Engineer: This site on a bacterial methylated-DNA--protein-cysteine methyltransferase mixes charged arginines, aromatic rings and a glycine-rich loop. How does a 63-residue minibinder satisfy such different chemistry at once?

The target sequence is: MSYQAGIFETPLAPAVAVVDDRGALVQFFFAAQGSAEFPSLRGMAIRWNDEAIIPVVRQVGEYFENQRRHFDLPLAPMGSPFQKAVWAELTKIPFGTTMSYGELAARIGQPGGARAVGRANATNPIALVVPCHRVIGADGTLTGYAGGLPLKRALLEHEGVHRQNGQLELTGPLLPC

The starting binder is: SKLTKEEFREKLKTFLVALGFTENQAENIFQDVLNGAKPEEYKFAFDDEEMEIFKELYDDFFN

Analyst: It has to repay the cost of stripping water from polar groups while matching the shape of the surface. Every structure and every effect on binding here is a model's prediction, not a measurement.

Engineer: Begin with the binder mutations p.Glu23Leu + p.Tyr42Trp, in helix 2 and a loop. What do the original residues touch, and what changes?

Analyst: The starting binder has no reliable placement on the target, so none of its contacts can be assigned. Predicted affinity is about the same with this pair, and the placement stays uncertain. The start remains the working design.

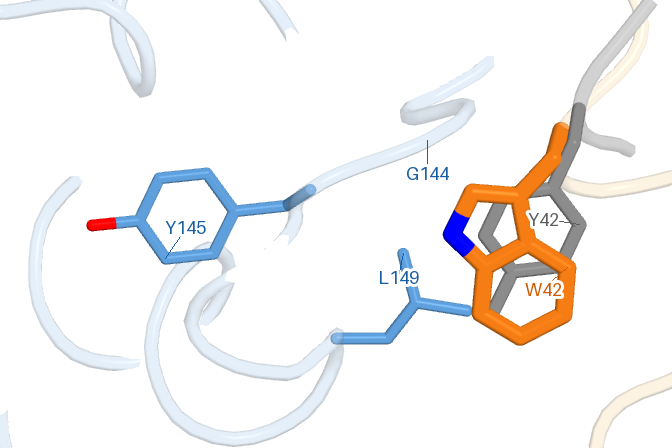
Binder mutation p.Tyr42Trp with target Gly144, Tyr145 and Leu149; close-ups show the old side chain in gray, the new in orange and target residues in blue. Each close-up shows one of several predicted models, with close polar atoms joined by dashes; some don't hold up in repeat predictions, and the text doesn't count them.

Engineer: What about p.Leu19Asp + p.Asn24Tyr + p.Lys38Tyr, in helix 1, helix 2 and a loop?

Analyst: That variant is a poorer predicted binder. It adds an acid and aromatic rings, but without a trustworthy pose, contacts cannot explain the result.

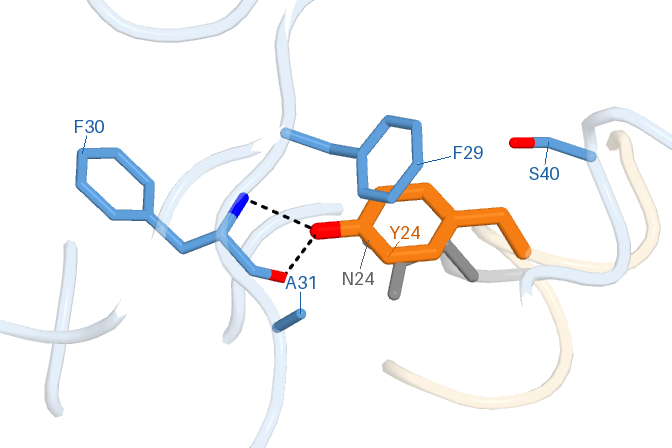
Binder mutation p.Asn24Tyr with target Phe29, Phe30 and Ser40.

Engineer: And p.Asn24Trp + p.Gln25Tyr + p.Phe44Glu, putting rings on helix 2 and taking one from a loop?

Analyst: Predicted affinity is lower. The binding geometry is unresolved, and no single mutation can be blamed.

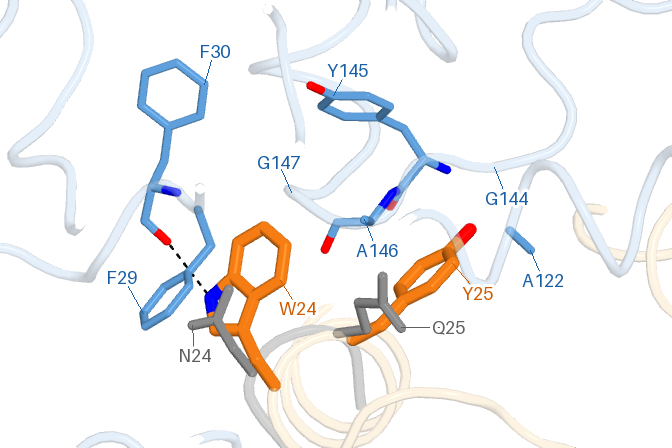
Binder mutations p.Asn24Trp + p.Gln25Tyr with target Phe29, Phe30, Ala122 and Gly144 through Gly147.

Engineer: Does p.Asp32Ala, removing a negative charge from helix 2, make a difference?

Analyst: Predicted binding is essentially unchanged. The binder still has no definite position, so this says little about the aspartate's role.

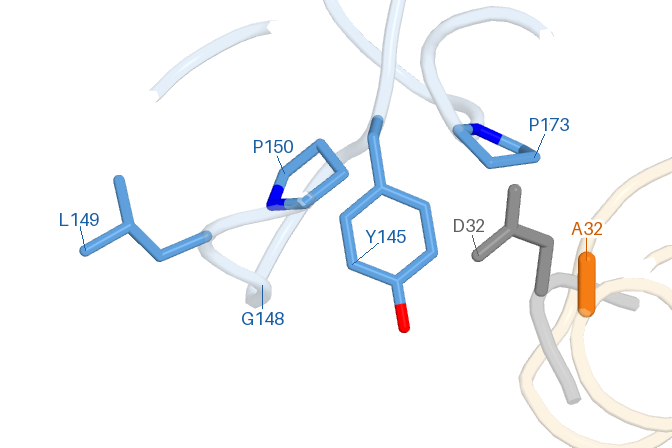
Binder mutation p.Asp32Ala with target Gly148, Leu149 and Pro150.

Engineer: Suppose that charge is reversed and an acid appears a turn along, with p.Asp32Arg + p.Asn35Asp?

Analyst: The pair gives a predicted loss against the start, with no dependable contacts to account for it.

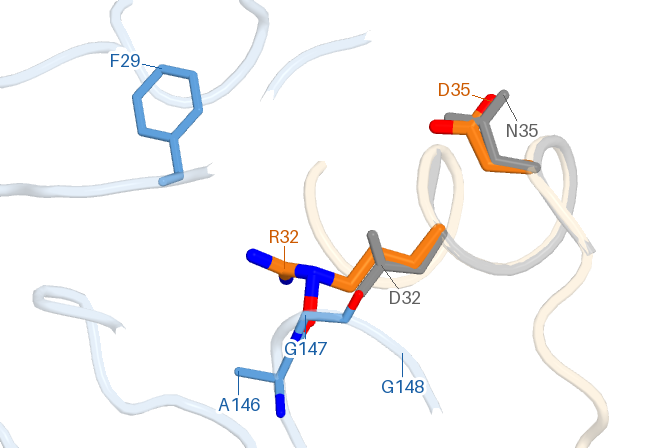
Binder mutations p.Asp32Arg + p.Asn35Asp, with the old binder laid onto the new pose, beside target Phe29 and Ala146 through Gly148.

Engineer: How does p.Asn28Gly + p.Ala45Leu + p.Asp47Glu fare? The first is in helix 2, the others in a loop.

Analyst: It is a poorer predicted binder. Glycine tends to loosen helices, but that is only a possible cause, given the accompanying mutations and an uncertain pose.

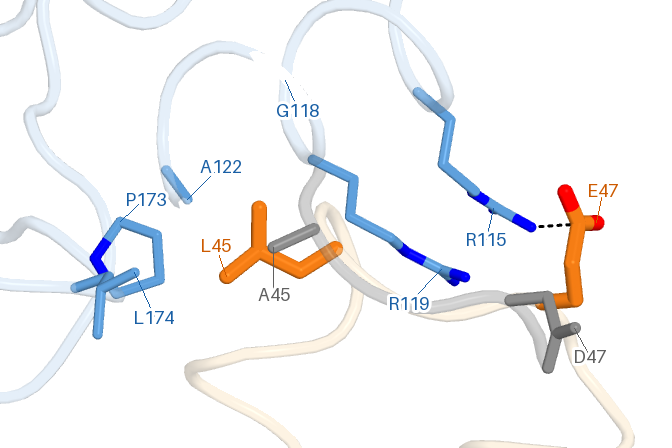
Binder mutations p.Ala45Leu + p.Asp47Glu with target Arg115, Gly118, Arg119 and Ala122.

Engineer: What happens when loop phenylalanines are replaced, in p.Phe21Gln + p.Phe44Trp?

Analyst: Predicted affinity comes out lower. One side chain turns polar and the other grows, but the complex is too uncertain to say which matters.

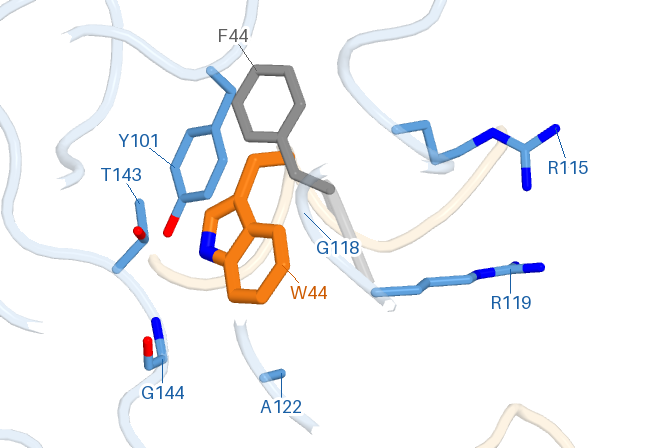
Binder mutation p.Phe44Trp with target Tyr101, Arg115, Arg119 and Thr143.

Engineer: And p.Glu23Leu on its own?

Analyst: It is about level with the start in predicted affinity, as it was alongside p.Tyr42Trp. Trading this helix 2 acid for a hydrocarbon leaves the placement unsettled.

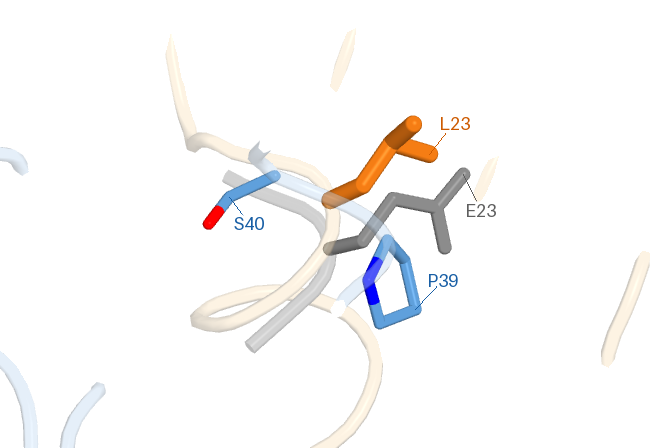
Binder mutation p.Glu23Leu with target Pro39 and Ser40.

Engineer: What of p.Phe44Asp + p.Ala45Trp, which adds an acid and shifts aromatic bulk one step along the loop?

Analyst: There is no appreciable predicted change, and no credible pose. The working design is still the starting sequence.

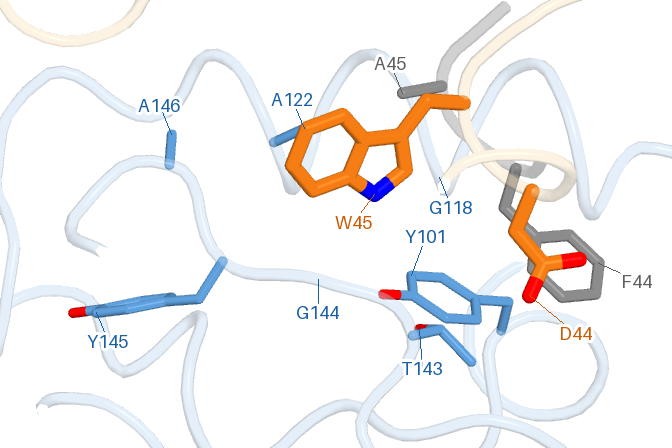
Binder mutations p.Phe44Asp + p.Ala45Trp with target Tyr101, Gly118, Ala122 and Gly144.

Engineer: Next is p.Glu41Leu, swapping a loop acid for a nonpolar side chain.

Analyst: Glu41 has no assignable contacts, and replacing it brings a large predicted gain. The binder now takes a defined pose, with Leu41 resting against target Thr143, Gly144 and Leu149, and its backbone hydrogen-bonding to that of Gly144. Leucine probably suits this uncharged patch because it can be buried without dehydrating a carboxylate, letting the backbones meet. This becomes the working design.

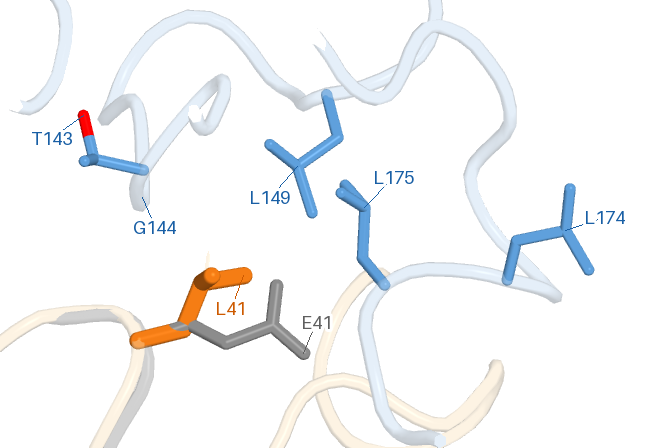
Binder mutation p.Glu41Leu with target Thr143, Gly144 and Leu149.

Engineer: On that background, what do the loop mutations p.Gly36Val + p.Lys43Tyr do?

Analyst: Binder Gly36 has no consistent target contact, and Lys43 only grazes target Arg115. Predicted affinity is far lower, and the pose becomes uncertain again. Those sparse contacts do not explain it. The loop may need a backbone shape that glycine allows, though neither mutation is tested alone.

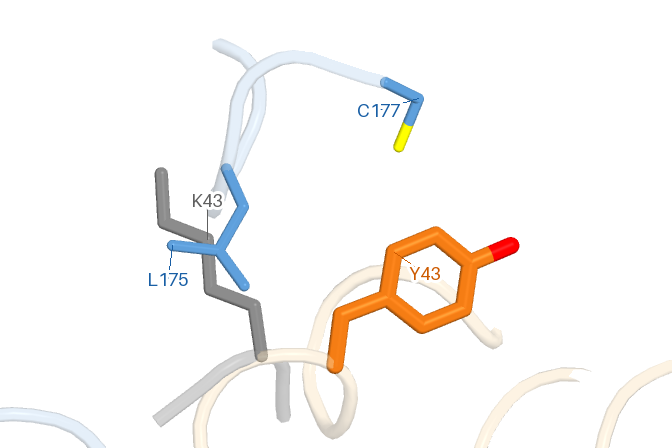
Binder mutation p.Lys43Tyr with target Leu175 and Cys177.

Engineer: How about p.Phe21Tyr + p.Asn28Ala?

Analyst: Binder Phe21, in a loop, lies against target Arg119, Ala122, Thr123 and Ala146. Asn28, on binder helix 2, hydrogen-bonds to the backbone of target Ala146 and touches Gly147. The variant is a far poorer predicted binder. Tyr21 keeps the ring's contacts except Ala146, while Ala28 still touches Gly147 but lacks the hydrogen bond. Binder Asn24 picks up packing and a hydrogen bond with target Ser40, apparently too little to compensate. Both mutated positions let go of target Ala146, so either could contribute.

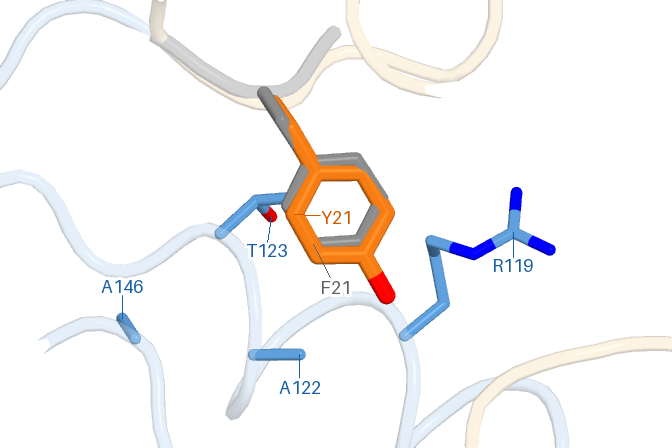
Binder mutation p.Phe21Tyr with target Arg119, Ala122, Thr123 and Ala146.

Engineer: What does p.Leu19Glu + p.Glu23Thr give?

Analyst: Beforehand, binder Leu19 leans on target Arg119, and binder Glu23 on target Pro39. The result is a large predicted loss. Glu19 forms a salt bridge and a backbone hydrogen bond with Arg119, and Thr23 keeps Pro39 while bonding to the backbone of target Ser40. However, binder Phe21 loses its packing against Arg119. Nonpolar contact with that arginine may be worth more than the new polar bonds, which must compete with water.

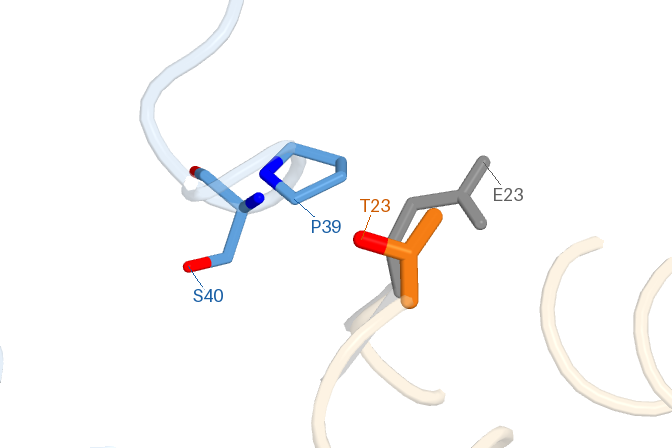
Binder mutation p.Glu23Thr with target Pro39 and Ser40.

Engineer: And p.Glu50Asp, in helix 3?

Analyst: Binder Glu50 makes a salt bridge with target Arg119. With aspartate, predicted affinity is lower. The bridge survives, so the contacts alone give no explanation. Perhaps an acid shorter by one methylene reaches the arginine with less favorable geometry.

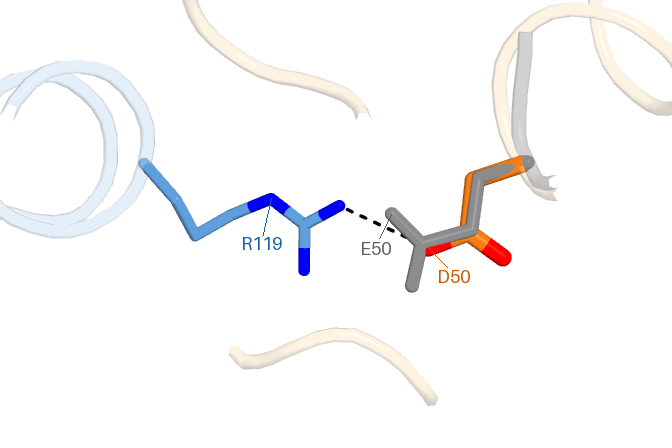
Binder mutation p.Glu50Asp with target Arg119.

Engineer: Take p.Glu23Asp + p.Asp32Tyr + p.Asn35Glu, all on helix 2.

Analyst: Binder Glu23 touches target Pro39, Asp32 sits against target Gly148 and Leu149 and hydrogen-bonds to the latter's backbone, and Asn35 has no stable partner. Predicted affinity is much lower, and the binder can no longer be placed reliably. A bulky tyrosine may not fit where aspartate meets the backbone, but the other mutations could share responsibility. The working design still carries only p.Glu41Leu.

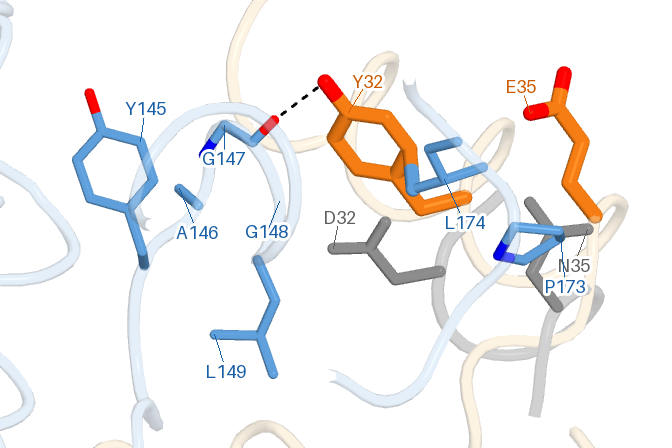
Binder mutations p.Asp32Tyr + p.Asn35Glu with target Tyr145 through Leu149 and Pro173.

Engineer: What comes of p.Asn24Trp + p.Phe44His?

Analyst: Binder Asn24 touches target Phe29. Binder Phe44 contacts target Tyr101 and Ala114, and shares a backbone-to-backbone hydrogen bond with Arg119. This variant is a better predicted binder and becomes the working design.

Trp24 spreads across target Phe29, Phe30, Ala127, Gly147 and Leu151, hydrogen-bonds to the Phe30 backbone, and uses its own backbone to bond with target Ser40. His44 keeps only Tyr101, and binder Leu41 slips off target Leu149. The broad indole covering a largely nonpolar patch is a plausible cause, but it is not isolated. Trp24 also appeared in an earlier predicted loss, with different partners and without Leu41, so any benefit seems to depend on context.

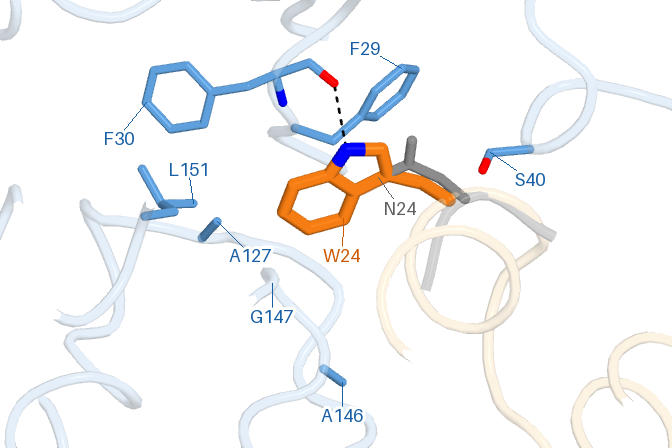
Binder mutation p.Asn24Trp with target Phe29, Phe30, Ser40, Ala127, Gly147 and Leu151.

Engineer: From there, what about p.Val17Leu + p.Thr22Leu + p.Asn35Arg?

Analyst: Neither Val17 in binder helix 1 nor Asn35 in helix 2 holds a lasting contact, and loop residue Thr22 just brushes target Ser40. Predicted affinity is higher, and all three mutations are carried forward.

Leu17 still has no regular partner, Leu22 settles against target Gln27 and Pro125, and Arg35 lies on target Pro150. Binder Trp24 gives up target Phe30 for a hydrogen bond to Gln27 and packing against Pro125. Binder Gln25 gains a bond to the backbone of target Thr123, while binder Phe21 leaves target Ala146. Longer side chains near both ends of helix 2 may extend the interface, although the credit cannot be divided.

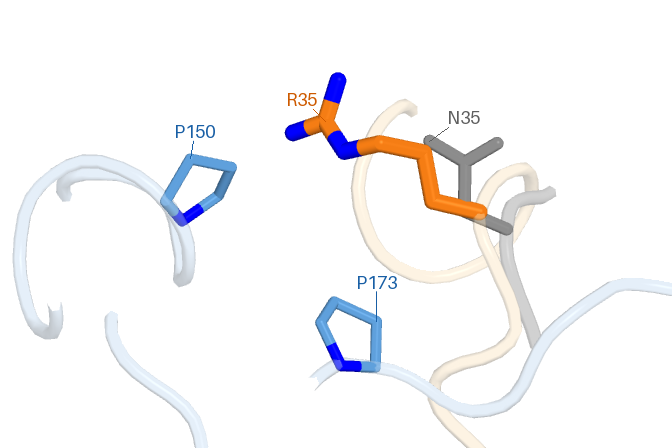
Binder mutation p.Asn35Arg with target Pro150 and Pro173.

Engineer: How does p.Leu19Tyr + p.Arg35Ile compare?

Analyst: In the working design, Leu19 rests on target Arg119 and Arg35 on target Pro150. Replacing them gives a predicted loss. Ile35 still reaches Pro150, whereas Tyr19 makes a backbone hydrogen bond to Arg119 in place of the packing. That suggests leucine fits this arginine better, consistent with the aspartate and glutamate variants, though position 19 never changes alone.

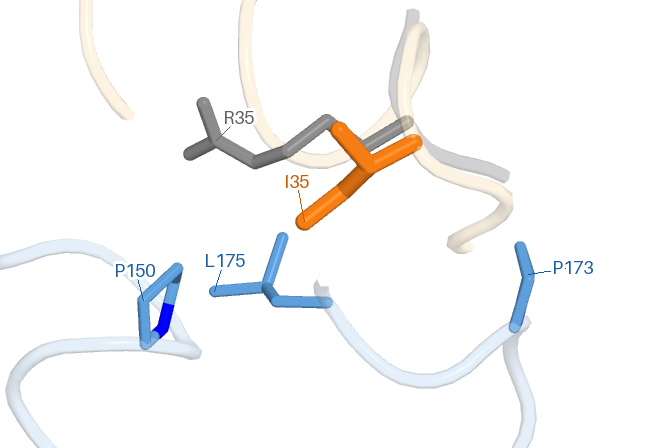
Binder mutation p.Arg35Ile with target Pro150, Pro173 and Leu175.

Engineer: And the loop mutations p.Ala37Ile + p.Ala45Gly?

Analyst: Binder Ala37 makes glancing contact with target Leu149, and the backbone of Ala45 hydrogen-bonds to target Arg119. This is a much poorer predicted binder. Ile37 packs against target Leu149 and Leu174, Gly45 keeps the bond, and binder His44 gains a backbone-to-backbone bond with Arg119. Meanwhile, binder Ile29 loses target Ala146. These contacts hardly explain so large a drop. Added bulk might displace helix 2, or glycine might make the loop too flexible.

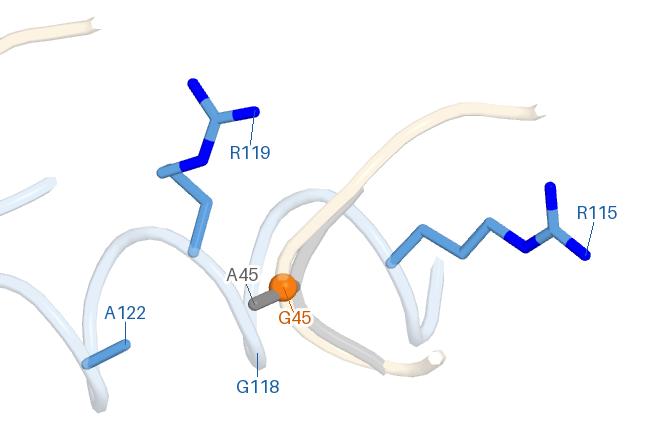
Binder mutation p.Ala45Gly with target Arg115, Gly118, Arg119 and Ala122.

Engineer: Which design comes out best overall?

Analyst: The one carrying p.Val17Leu + p.Thr22Leu + p.Asn24Trp + p.Asn35Arg + p.Glu41Leu + p.Phe44His. It is a far better predicted binder than the start, with a confidently modelled interface.

Its sequence is: SKLTKEEFREKLKTFLLALGFLEWQAENIFQDVLRGAKPELYKHAFDDEEMEIFKELYDDFFN

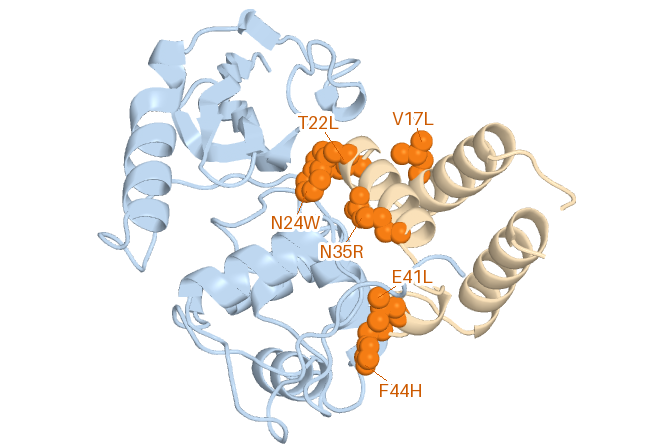
The whole final complex, with the target in pale blue, the binder in pale orange and side chains that differ from the start as orange spheres.

Engineer: So what does this target want from a binder?

Analyst: Most clearly, the predictions favor leucine over glutamate at binder position 41, against target Thr143, Gly144 and Leu149. That is the only predicted gain traced to a single mutation.

They also favor compact polar groups facing the target's backbone. In the final model, binder Gln25 bonds to target Thr123 and Asn124, binder Asn28 to target Ala146 and Gly147, and binder Asp32 to target Leu149. Around target Arg119, the preferred arrangement combines nonpolar packing from binder Leu19 and Phe21, a backbone bond from Ala45 and a salt bridge from Glu50.

Larger side chains appear useful nearby, though the evidence comes from combined mutations: binder Trp24 on target Phe29 and Pro125, binder Leu22 on target Gln27 and Pro125, and binder Arg35 on target Pro150. Binder His44 supplies a ring against target Tyr101 and Thr143.

The predictions disfavor shortening binder Glu50. With less certainty about individual causes, they also argue against making Leu19 or Phe21 more polar, removing the Asn28 amide, adding bulk at binder positions 32, 36, 37 or 43, and putting glycine at 45. They favor preserving close packing and existing backbone bonds over simply adding polar contacts.